# A nanobody against a DUF2470 domain-containing protein

The target is a DUF2470 domain-containing protein from Gemmatimonadota: MTTETTSALAPADVLAATRDFFLGDDRMVDAWVDTESDTHIAFCTFRGNLSVAAFPDPAGPDGTRIRVTTLREEGIVPRLLAYLALAHARPSNVGP

The starting binder is a 121-residue nanobody: QVQLQESGGGLVQPGGSLRLSCAASGRTDGIILMSWFRQAPGKEREFVATALVVFDGEFYADSVQGRFTVSRDNAKNTVYLQMNSLKPEDTAVYYCAIDKIEDDGYLKYYWGQGTQVTVSS

Predicted complex (target, then binder):
């Protein structure tokens, strides 16, 4: 399953918020980081995986394009997207 | 605190329809989505459907796509699951869940008690 959306957050902030969603204090799914780069973060779970890629999209409506790809974790996608949509309202919390 | 109250479960024949409801009450600010999960005996809990609250959007598991419809009534803080063309394999306890952002900014997940749906002749 692949889902695309946009964000007003910079790509690095999208990836940081994604990391916080999976690895923060209120963990929603047991997950661990598989791979990570300047443009993506991928997680493994017991049942499958989920990855988030974030790219600059200056011609787009919000400036950042987000692509979420998952194997068998479809229920997490809407939760992550809602979390990311609301993360722009917090003051910048660089890092942990 | 937030309370979830589920209703609408029961016994139905194959091919029949049933509508589940889940009402949220109490501290309902910060709810960002409402979801349905199900668990059959001896199986893991699985995702069924989600209705987004903060913007329009609906998500379905492949196994229910085209048969189930999730919707919500903002005035009542209620999510519905319309289940059509029910099959014996839809037999499970159906759980309502919400994601809520608390005052401290952390995401918290709340579960209902579940309602039994049985599809049999």
């Amino acid at each position: 399953m692949t889902t695309e959306t946009t964000s007003a957050l910079a790509p690095a902030d999208v990836l940081a918020a994604t990391r916080d969603f999976f690895l923060g204090d209120d963990r929603m799914v047991d997950a661990w980081v598989d791979t990570e780069s300047d443009t993506h973060i991928a997680f493994c779970t017991f049942r499958g995986n989920l990855s988030v890629a974030a790219f600059p999209d200056p011609a787009g409506p919000d400036g950042t394009r987000i692509r979420v790809t998952t194997l068998r974790e479809e229920g997490i996608v809407p939760r992550l997207l809602a979390y990311l949509a609301l993360a722009h309202a917090r003051p910048s919390n660089v890092g942990p | 605190q937030v309370q979830l109250q589920e209703s609408g479960g029961g016994l139905v024949q194959p091919g029949g329809s049933l509508r589940l409801s889940c009402a949220a009450s109490g501290r309902t600010d910060g709810i960002i989505l409402m979801s349905w999960f199900r668990q059959a005996p001896g199986k893991e809990r699985e995702f069924v459907a989600t209705a987004l609250v903060v913007f329009d959007g609906e998500f379905y598991a492949d196994s229910v796509q085209g048969r189930f419809t999730v919707s919500r009534d903002n005035a009542k803080n209620t999510v519905y699951l319309q289940m059509n063309s029910l099959k014996p394999e839809d037999t499970a306890v159906y759980y309502c869940a919400i994601d809520k952002i608390e005052d401290d900014g952390y995401l918290k997940y709340y579960w209902g008690q579940g309602t039994q749906v049985t599809v049999s002749s």

The site centres on the target's helical stretch from Glu74 to Leu86, with the loop from Asp26 to Met28 nearby. Residues are numbered sequentially along each chain, not by an antibody scheme. All structures and changes in binding described here are computed, and none is measured.

Each candidate is made from the current lead and compared with it. The first lead is the starting nanobody, which the prediction cannot place reliably on the target, so its contacts are unknown.

## The three CDR loops

We begin with L33V, which shortens a hydrophobic side chain in CDR1. Predicted binding is essentially unchanged, and the starting design stays. The placement remains uncertain, so this says little about what position 33 faces.

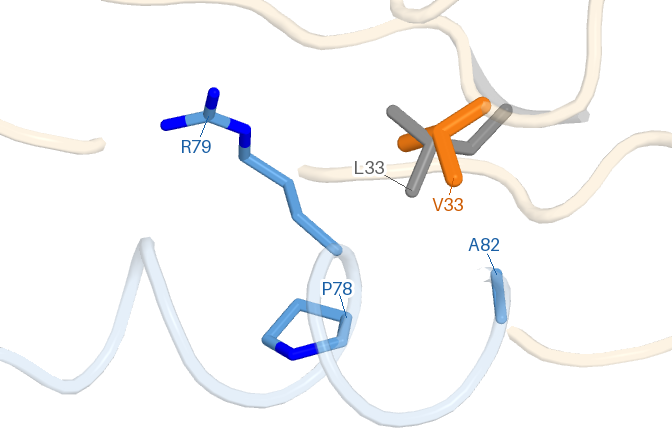
L33V near target Pro78, Arg79 and Ala82, with the old side chain in gray, the new one in orange and target residues in blue. Only one of the repeated predictions is pictured each time, with dashes for its possible hydrogen bonds; the text goes by what most predictions agree on, which may be fewer bonds.

In CDR2, T50V swaps threonine's hydroxyl for a methyl group. This is predicted to weaken binding. There is still no dependable pose to inspect, but the two residues are so alike in shape that the hydroxyl may matter, perhaps within the nanobody itself.

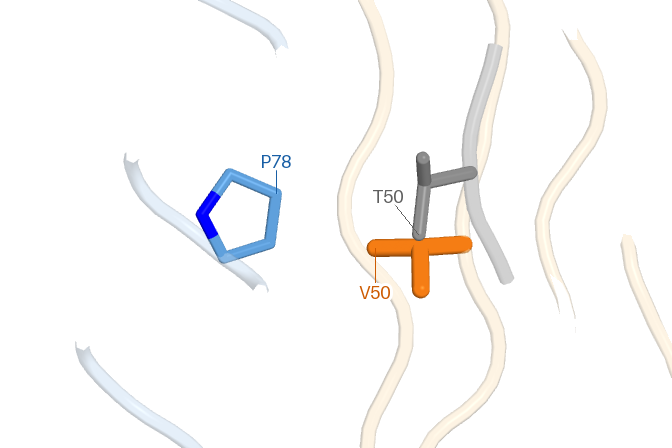
T50V beside target Pro78.

I101V removes one carbon from a CDR3 side chain while keeping its branching. The modelled interface neither improves nor deteriorates appreciably. With the docking unresolved, we learn only that this small trim is tolerated, and it is not kept.

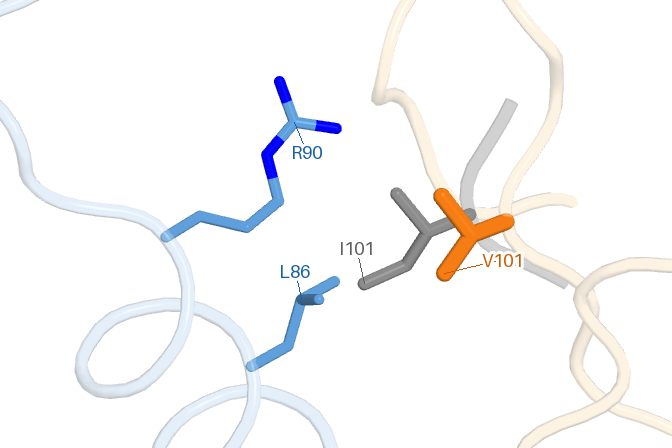
I101V with target Leu86 and Arg90.

Also in CDR3, D99G removes a negatively charged side chain altogether. The modelled interface deteriorates, again without a trustworthy pose. Glycine offers no side chain for contact and makes a backbone more flexible, and either could be responsible.

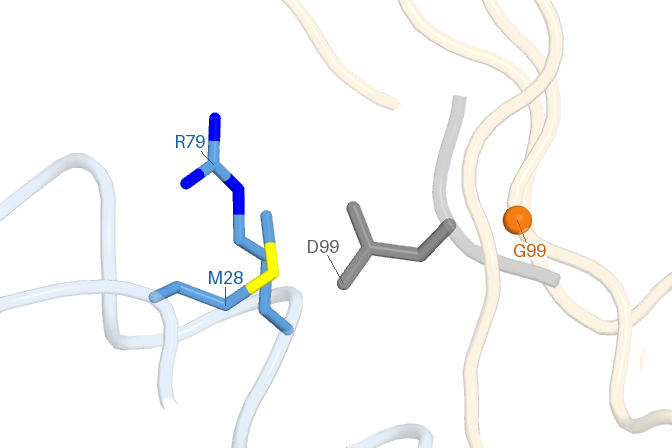
D99G with target Met28 and Arg79.

L33W puts a large indole ring in place of the CDR1 leucine. Predicted binding weakens. No reliable contacts are available to explain this, although the tolerance for valine suggests that the position accepts a smaller hydrophobic residue more readily than a much larger one.

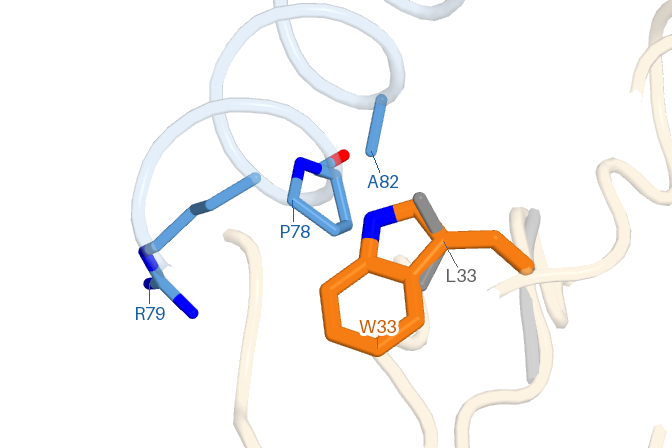
L33W near target Pro78, Arg79 and Ala82, with the old binder laid onto the new pose.

I32P/L33D replaces two adjacent CDR1 hydrophobes with a proline and an acid. The pair is predicted to weaken binding, and the docking stays uncertain. A constrained backbone, a new charge or lost hydrophobic surface could each be the cause.

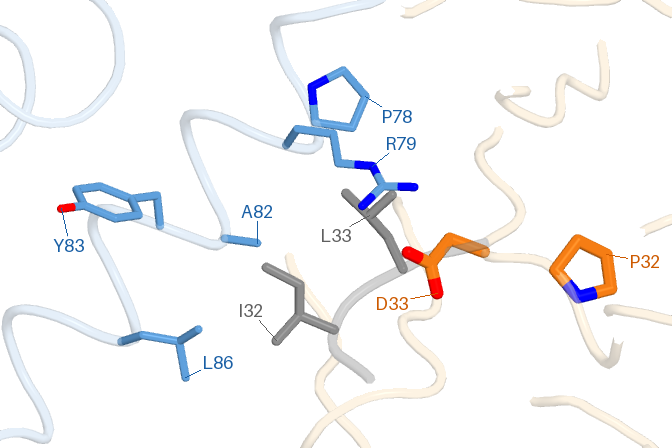
I32P/L33D with target Pro78, Arg79, Ala82, Tyr83 and Leu86.

Toward the end of CDR3, Y109Q exchanges an aromatic ring for a slimmer, flexible amide. The modelled interface improves, and this candidate becomes the current lead. The nanobody now has a credible pose, yet Gln109 makes no consistent contact with the target. The benefit is therefore probably indirect, perhaps through letting CDR3 settle differently.

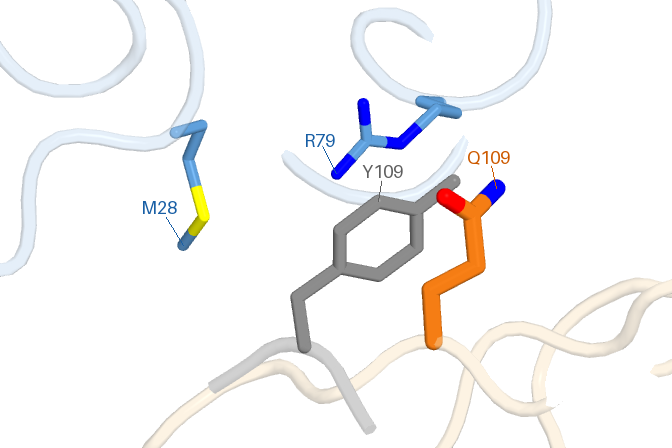
Y109Q with target Met28 and Arg79.

## The helix face and Arg79

F59Q/D99Q alters two residues whose partners we can now see. In CDR2, Phe59 lies against the target's Thr3, Val77, Pro78 and Leu81, while in CDR3, Asp99 rests on the target's Arg79 and forms a salt bridge with it. The pair is predicted to weaken binding sharply, and the pose becomes unreliable. Glutamine supplies neither a broad hydrophobic face nor a charge, but we cannot apportion the damage between the two positions.

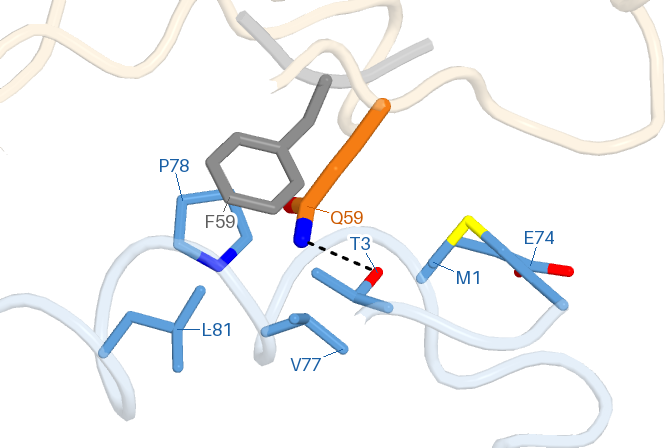
F59Q with target Met1, Thr3, Glu74, Val77, Pro78 and Leu81.

V54I lengthens a CDR2 valine that only grazes the target's Leu86. Predicted binding stays about level, so the lead is unchanged. Ile54 does make fuller contact with Leu86, but a little extra hydrophobic contact here apparently adds little overall.

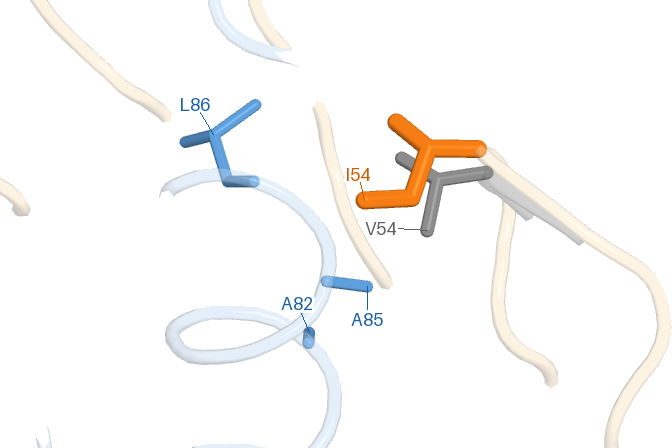
V54I with target Ala82, Ala85 and Leu86.

I32V/T50V changes Ile32, which leans on the target's Leu86, and Thr50, which sits against its Pro78. The modelled interface deteriorates severely and the docking is no longer dependable. T50V was already unfavourable in the starting design, making it a plausible contributor, though shortening Ile32 may also cost contact.

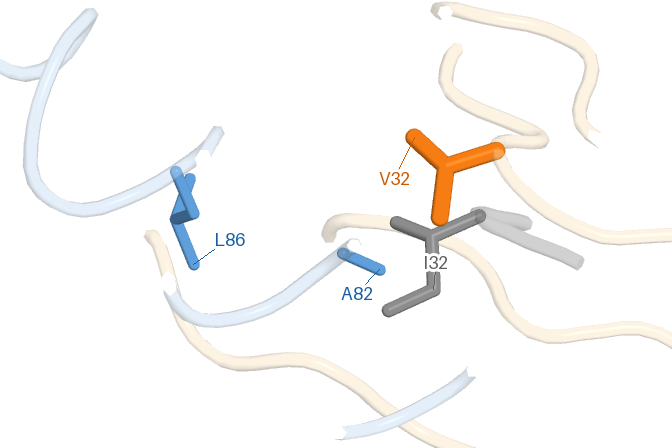
I32V with target Ala82 and Leu86.

T50M changes only the binder's threonine facing Pro78, giving it a longer, flexible, nonpolar side chain. A large loss of binding is predicted, with no reliable placement. Position 50 lies at the base of CDR2, where there may be little room for extra length, and methionine also lacks the hydroxyl.

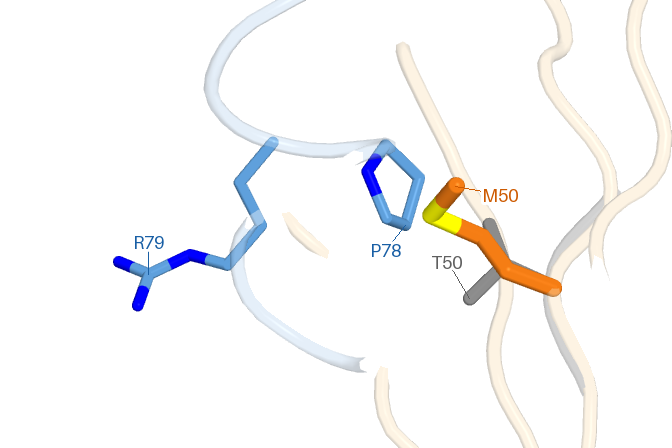
T50M near target Pro78 and Arg79, with the variant laid onto the earlier design's pose.

T50H offers the same target proline a polar ring instead. Here too the modelled interface deteriorates greatly, and the pose is lost. Hydrogen-bonding ability alone seems insufficient. Taken with valine and methionine, this suggests that both threonine's compact shape and its hydroxyl suit the position.

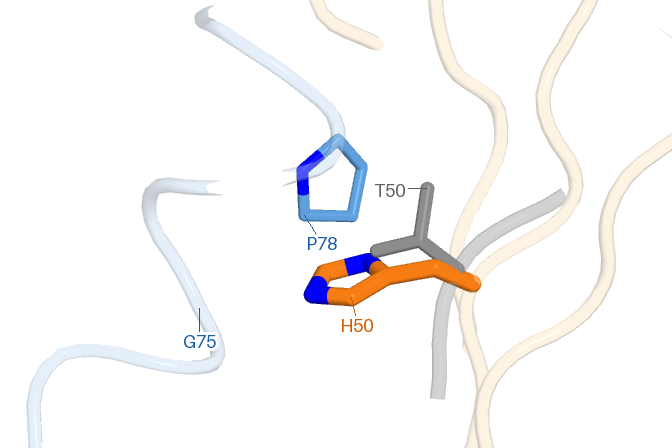
T50H with target Gly75 and Pro78.

V54I/D99L combines the longer side chain near the target's Leu86 with a leucine in place of the aspartate paired with its Arg79. Predicted binding falls steeply, leaving no credible pose. Since V54I alone was neutral in this lead, D99L is the likely cause. Leucine presumably gives up the salt bridge without offering the arginine an adequate alternative.

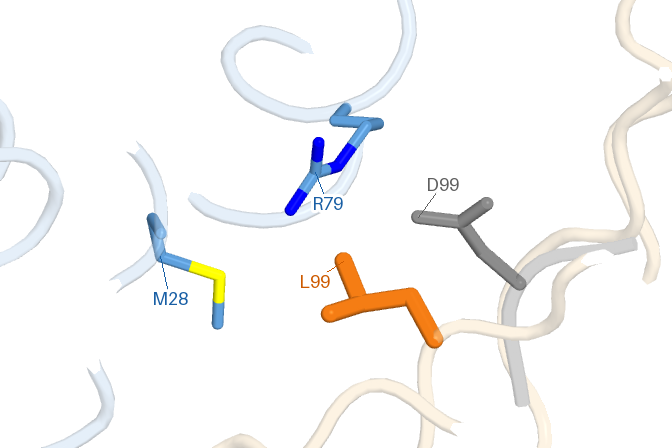
D99L with target Met28 and Arg79.

I32W/T50W places tryptophans at the binder positions touching the target's Leu86 and Pro78. The candidate is predicted to bind far more weakly, and its placement is uncertain. Crowding would fit the other enlargements of Thr50, but the effect of Trp32 cannot be separated out.

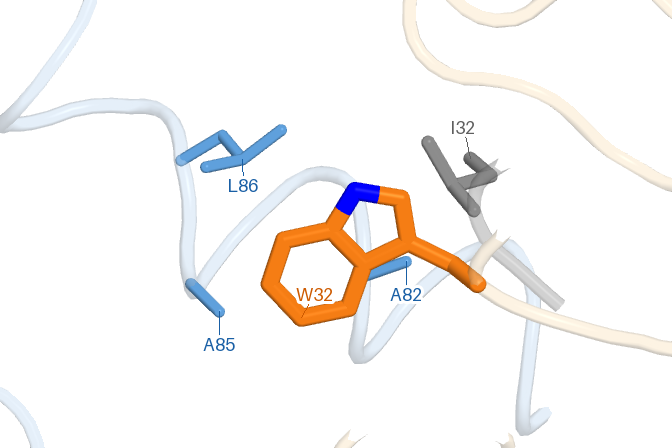
I32W with target Ala82, Ala85 and Leu86.

D99S/I101V shortens two CDR3 residues, the aspartate bridging to the target's Arg79 and the isoleucine resting against its Leu86. The modelled interface deteriorates markedly, and no dependable pose remains. Suspicion falls on serine, which is small and uncharged. However, I101V was neutral only in the poorly placed starting design, so it could matter here.

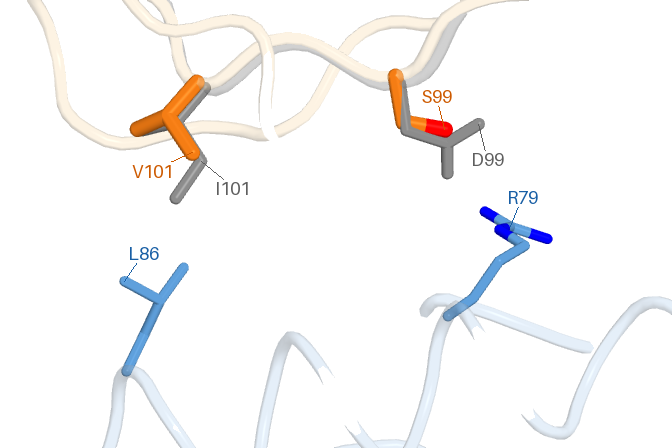
D99S/I101V near target Arg79 and Leu86, with the variant laid onto the earlier design's pose.

## CDR2 and CDR3 along the helix to Leu86

V54M gives the binder residue that brushes Leu86 a longer, unbranched side chain. Predicted binding hardly moves, and the Y109Q design remains the current lead. Met54 finds no persistent partner on the target. Together with isoleucine, this suggests that extra length is tolerated here but brings no advantage.

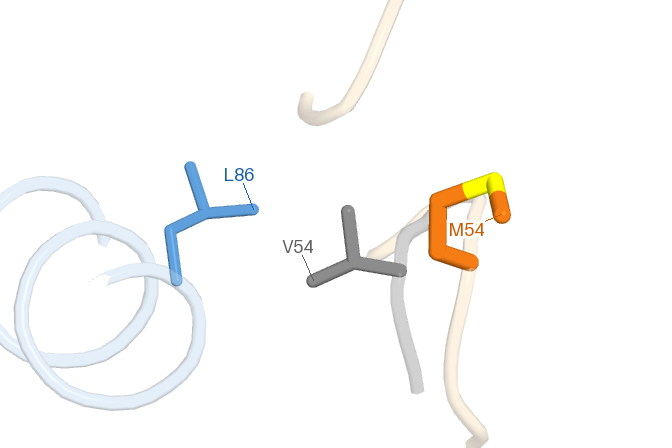
V54M beside target Leu86.

L52F/D99Y introduces two aromatic rings. One replaces CDR2's Leu52, which only skims the target's Pro78 and Ala82, and the other replaces Asp99, the salt-bridge partner of Arg79. The pair is predicted to strengthen binding greatly, and it becomes the current lead.

Phe52 now lies against Pro78, Leu81 and Ala82, and Tyr99 keeps contact with Arg79 without a salt bridge. The pose shifts as well. The binder's Val54 settles against Leu86 and its Leu107 meets Tyr83, while Phe59 loses Leu81 and Ile101 draws back from Leu86.

Phenylalanine plausibly covers a hydrophobic patch that leucine scarcely reached, and an aromatic ring can lie favourably along an arginine, in a way that glycine, serine, glutamine and leucine cannot match. Neither substitution is tried alone, so the credit belongs to the pair. It does show that a negative charge at 99 is not indispensable.

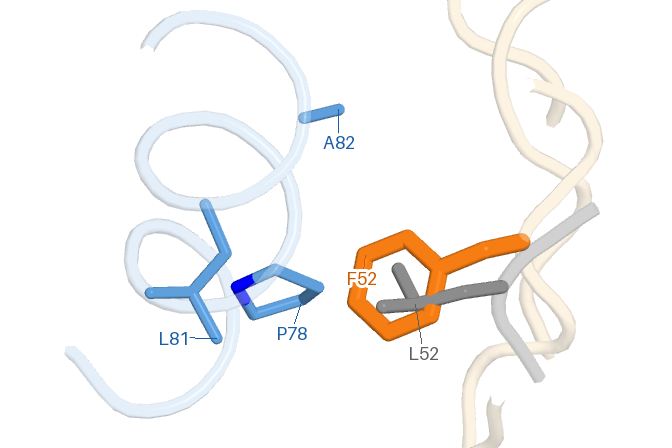
L52F with target Pro78, Leu81 and Ala82.

V54A cuts back the valine that, in this pose, touches both Ala82 and Leu86 of the target. The modelled interface deteriorates sharply, and the docking becomes unreliable. Alanine is probably too short to fill that space. Isoleucine and methionine were tolerated in the previous lead, so the position may need at least valine's bulk, although the shifted pose could also have made it more important.

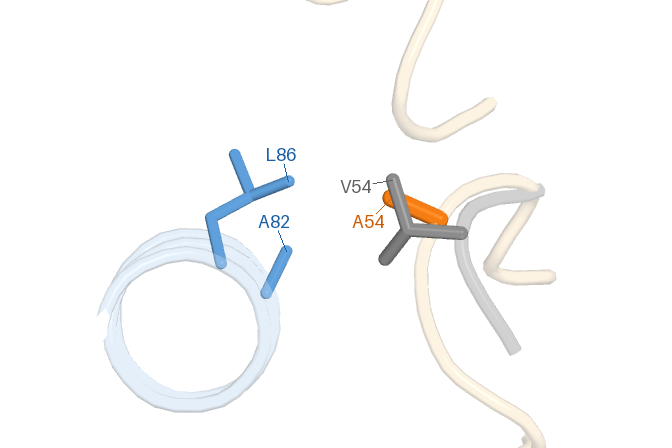
V54A near target Ala82 and Leu86, with the variant laid onto the earlier design's pose.

I101P puts a proline into CDR3 where the isoleucine now makes only glancing contact with the target's Leu86. This is predicted to strengthen binding, and the substitution is kept. Pro101 has no consistent target contact, but elsewhere the binder's Phe55 reaches Ala82, Phe59 regains Leu81, and Tyr99 forms a hydrogen bond to Asp26. Proline restricts the backbone as the neutral valine did not, so it may hold CDR3 in a shape that seats its neighbours better.

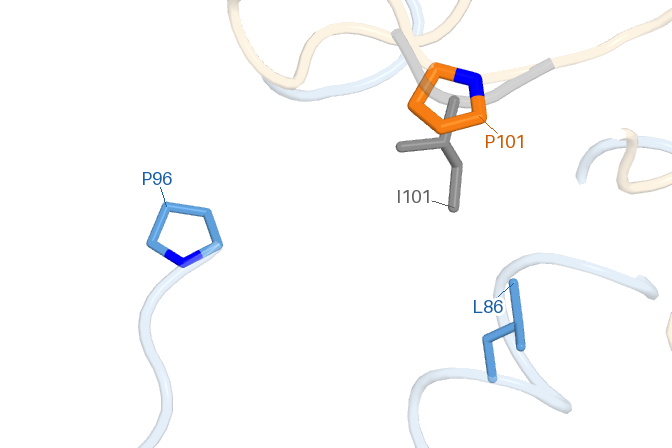
I101P with target Leu86 and Pro96.

## The whole interface

The best design carries L52F/D99Y/I101P/Y109Q: QVQLQESGGGLVQPGGSLRLSCAASGRTDGIILMSWFRQAPGKEREFVATAFVVFDGEFYADSVQGRFTVSRDNAKNTVYLQMNSLKPEDTAVYYCAIYKPEDDGYLKQYWGQGTQVTVSS

It has a confidently modelled interface and is predicted to bind far more strongly than the starting nanobody.

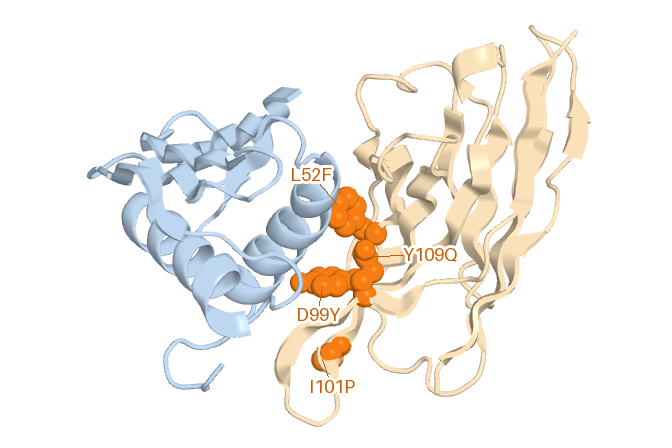
The final complex, with the target in pale blue, the binder in pale orange and the side chains that differ from the start as orange spheres.

## What this target wants from a binder

The predictions favor hydrophobic coverage of the target's helix, largely from CDR2. The binder's Phe52 covers Pro78, Leu81 and Ala82, while Phe59 spans Val77, Pro78 and Leu81 and reaches Met1 and Thr3. Further along, Phe55 meets Ala82 and Ala85, and Val54 and Ile32 share Leu86. Position 54 appears to need a hydrophobic side chain at least as large as valine. Near Pro78, the models prefer threonine at 50 and a modest aliphatic residue at 33.

In CDR3, the favored residue at 99 is tyrosine, alongside Phe52. It touches the target's Arg79 and Met28 and hydrogen-bonds to Asp26. The binder's Tyr106 hydrogen-bonds to Arg27, Leu107 pairs its backbone with Asp25 and rests on Tyr83, and Gln109 now touches Met28. Proline at 101 and glutamine at 109 each improved the prediction without a lasting contact of their own when introduced, so loop shape probably matters too.

The framework also contributes, though no candidate tests it. Phe37 and Phe47 sit by the target's Gly75, and Glu44 forms a salt bridge with Arg47. The binder's Asp62 makes a backbone hydrogen bond to Glu74 but also brings a like charge close to it.

The predictions argue against replacing Thr50, shrinking position 54 to alanine or putting tryptophan at 33. Every candidate with glycine, serine, glutamine or leucine at 99 also fared worse, although only glycine was tried alone. What they favor is aromatic surface against the helix and Arg79, supported by compact neighbours and a suitably shaped CDR3.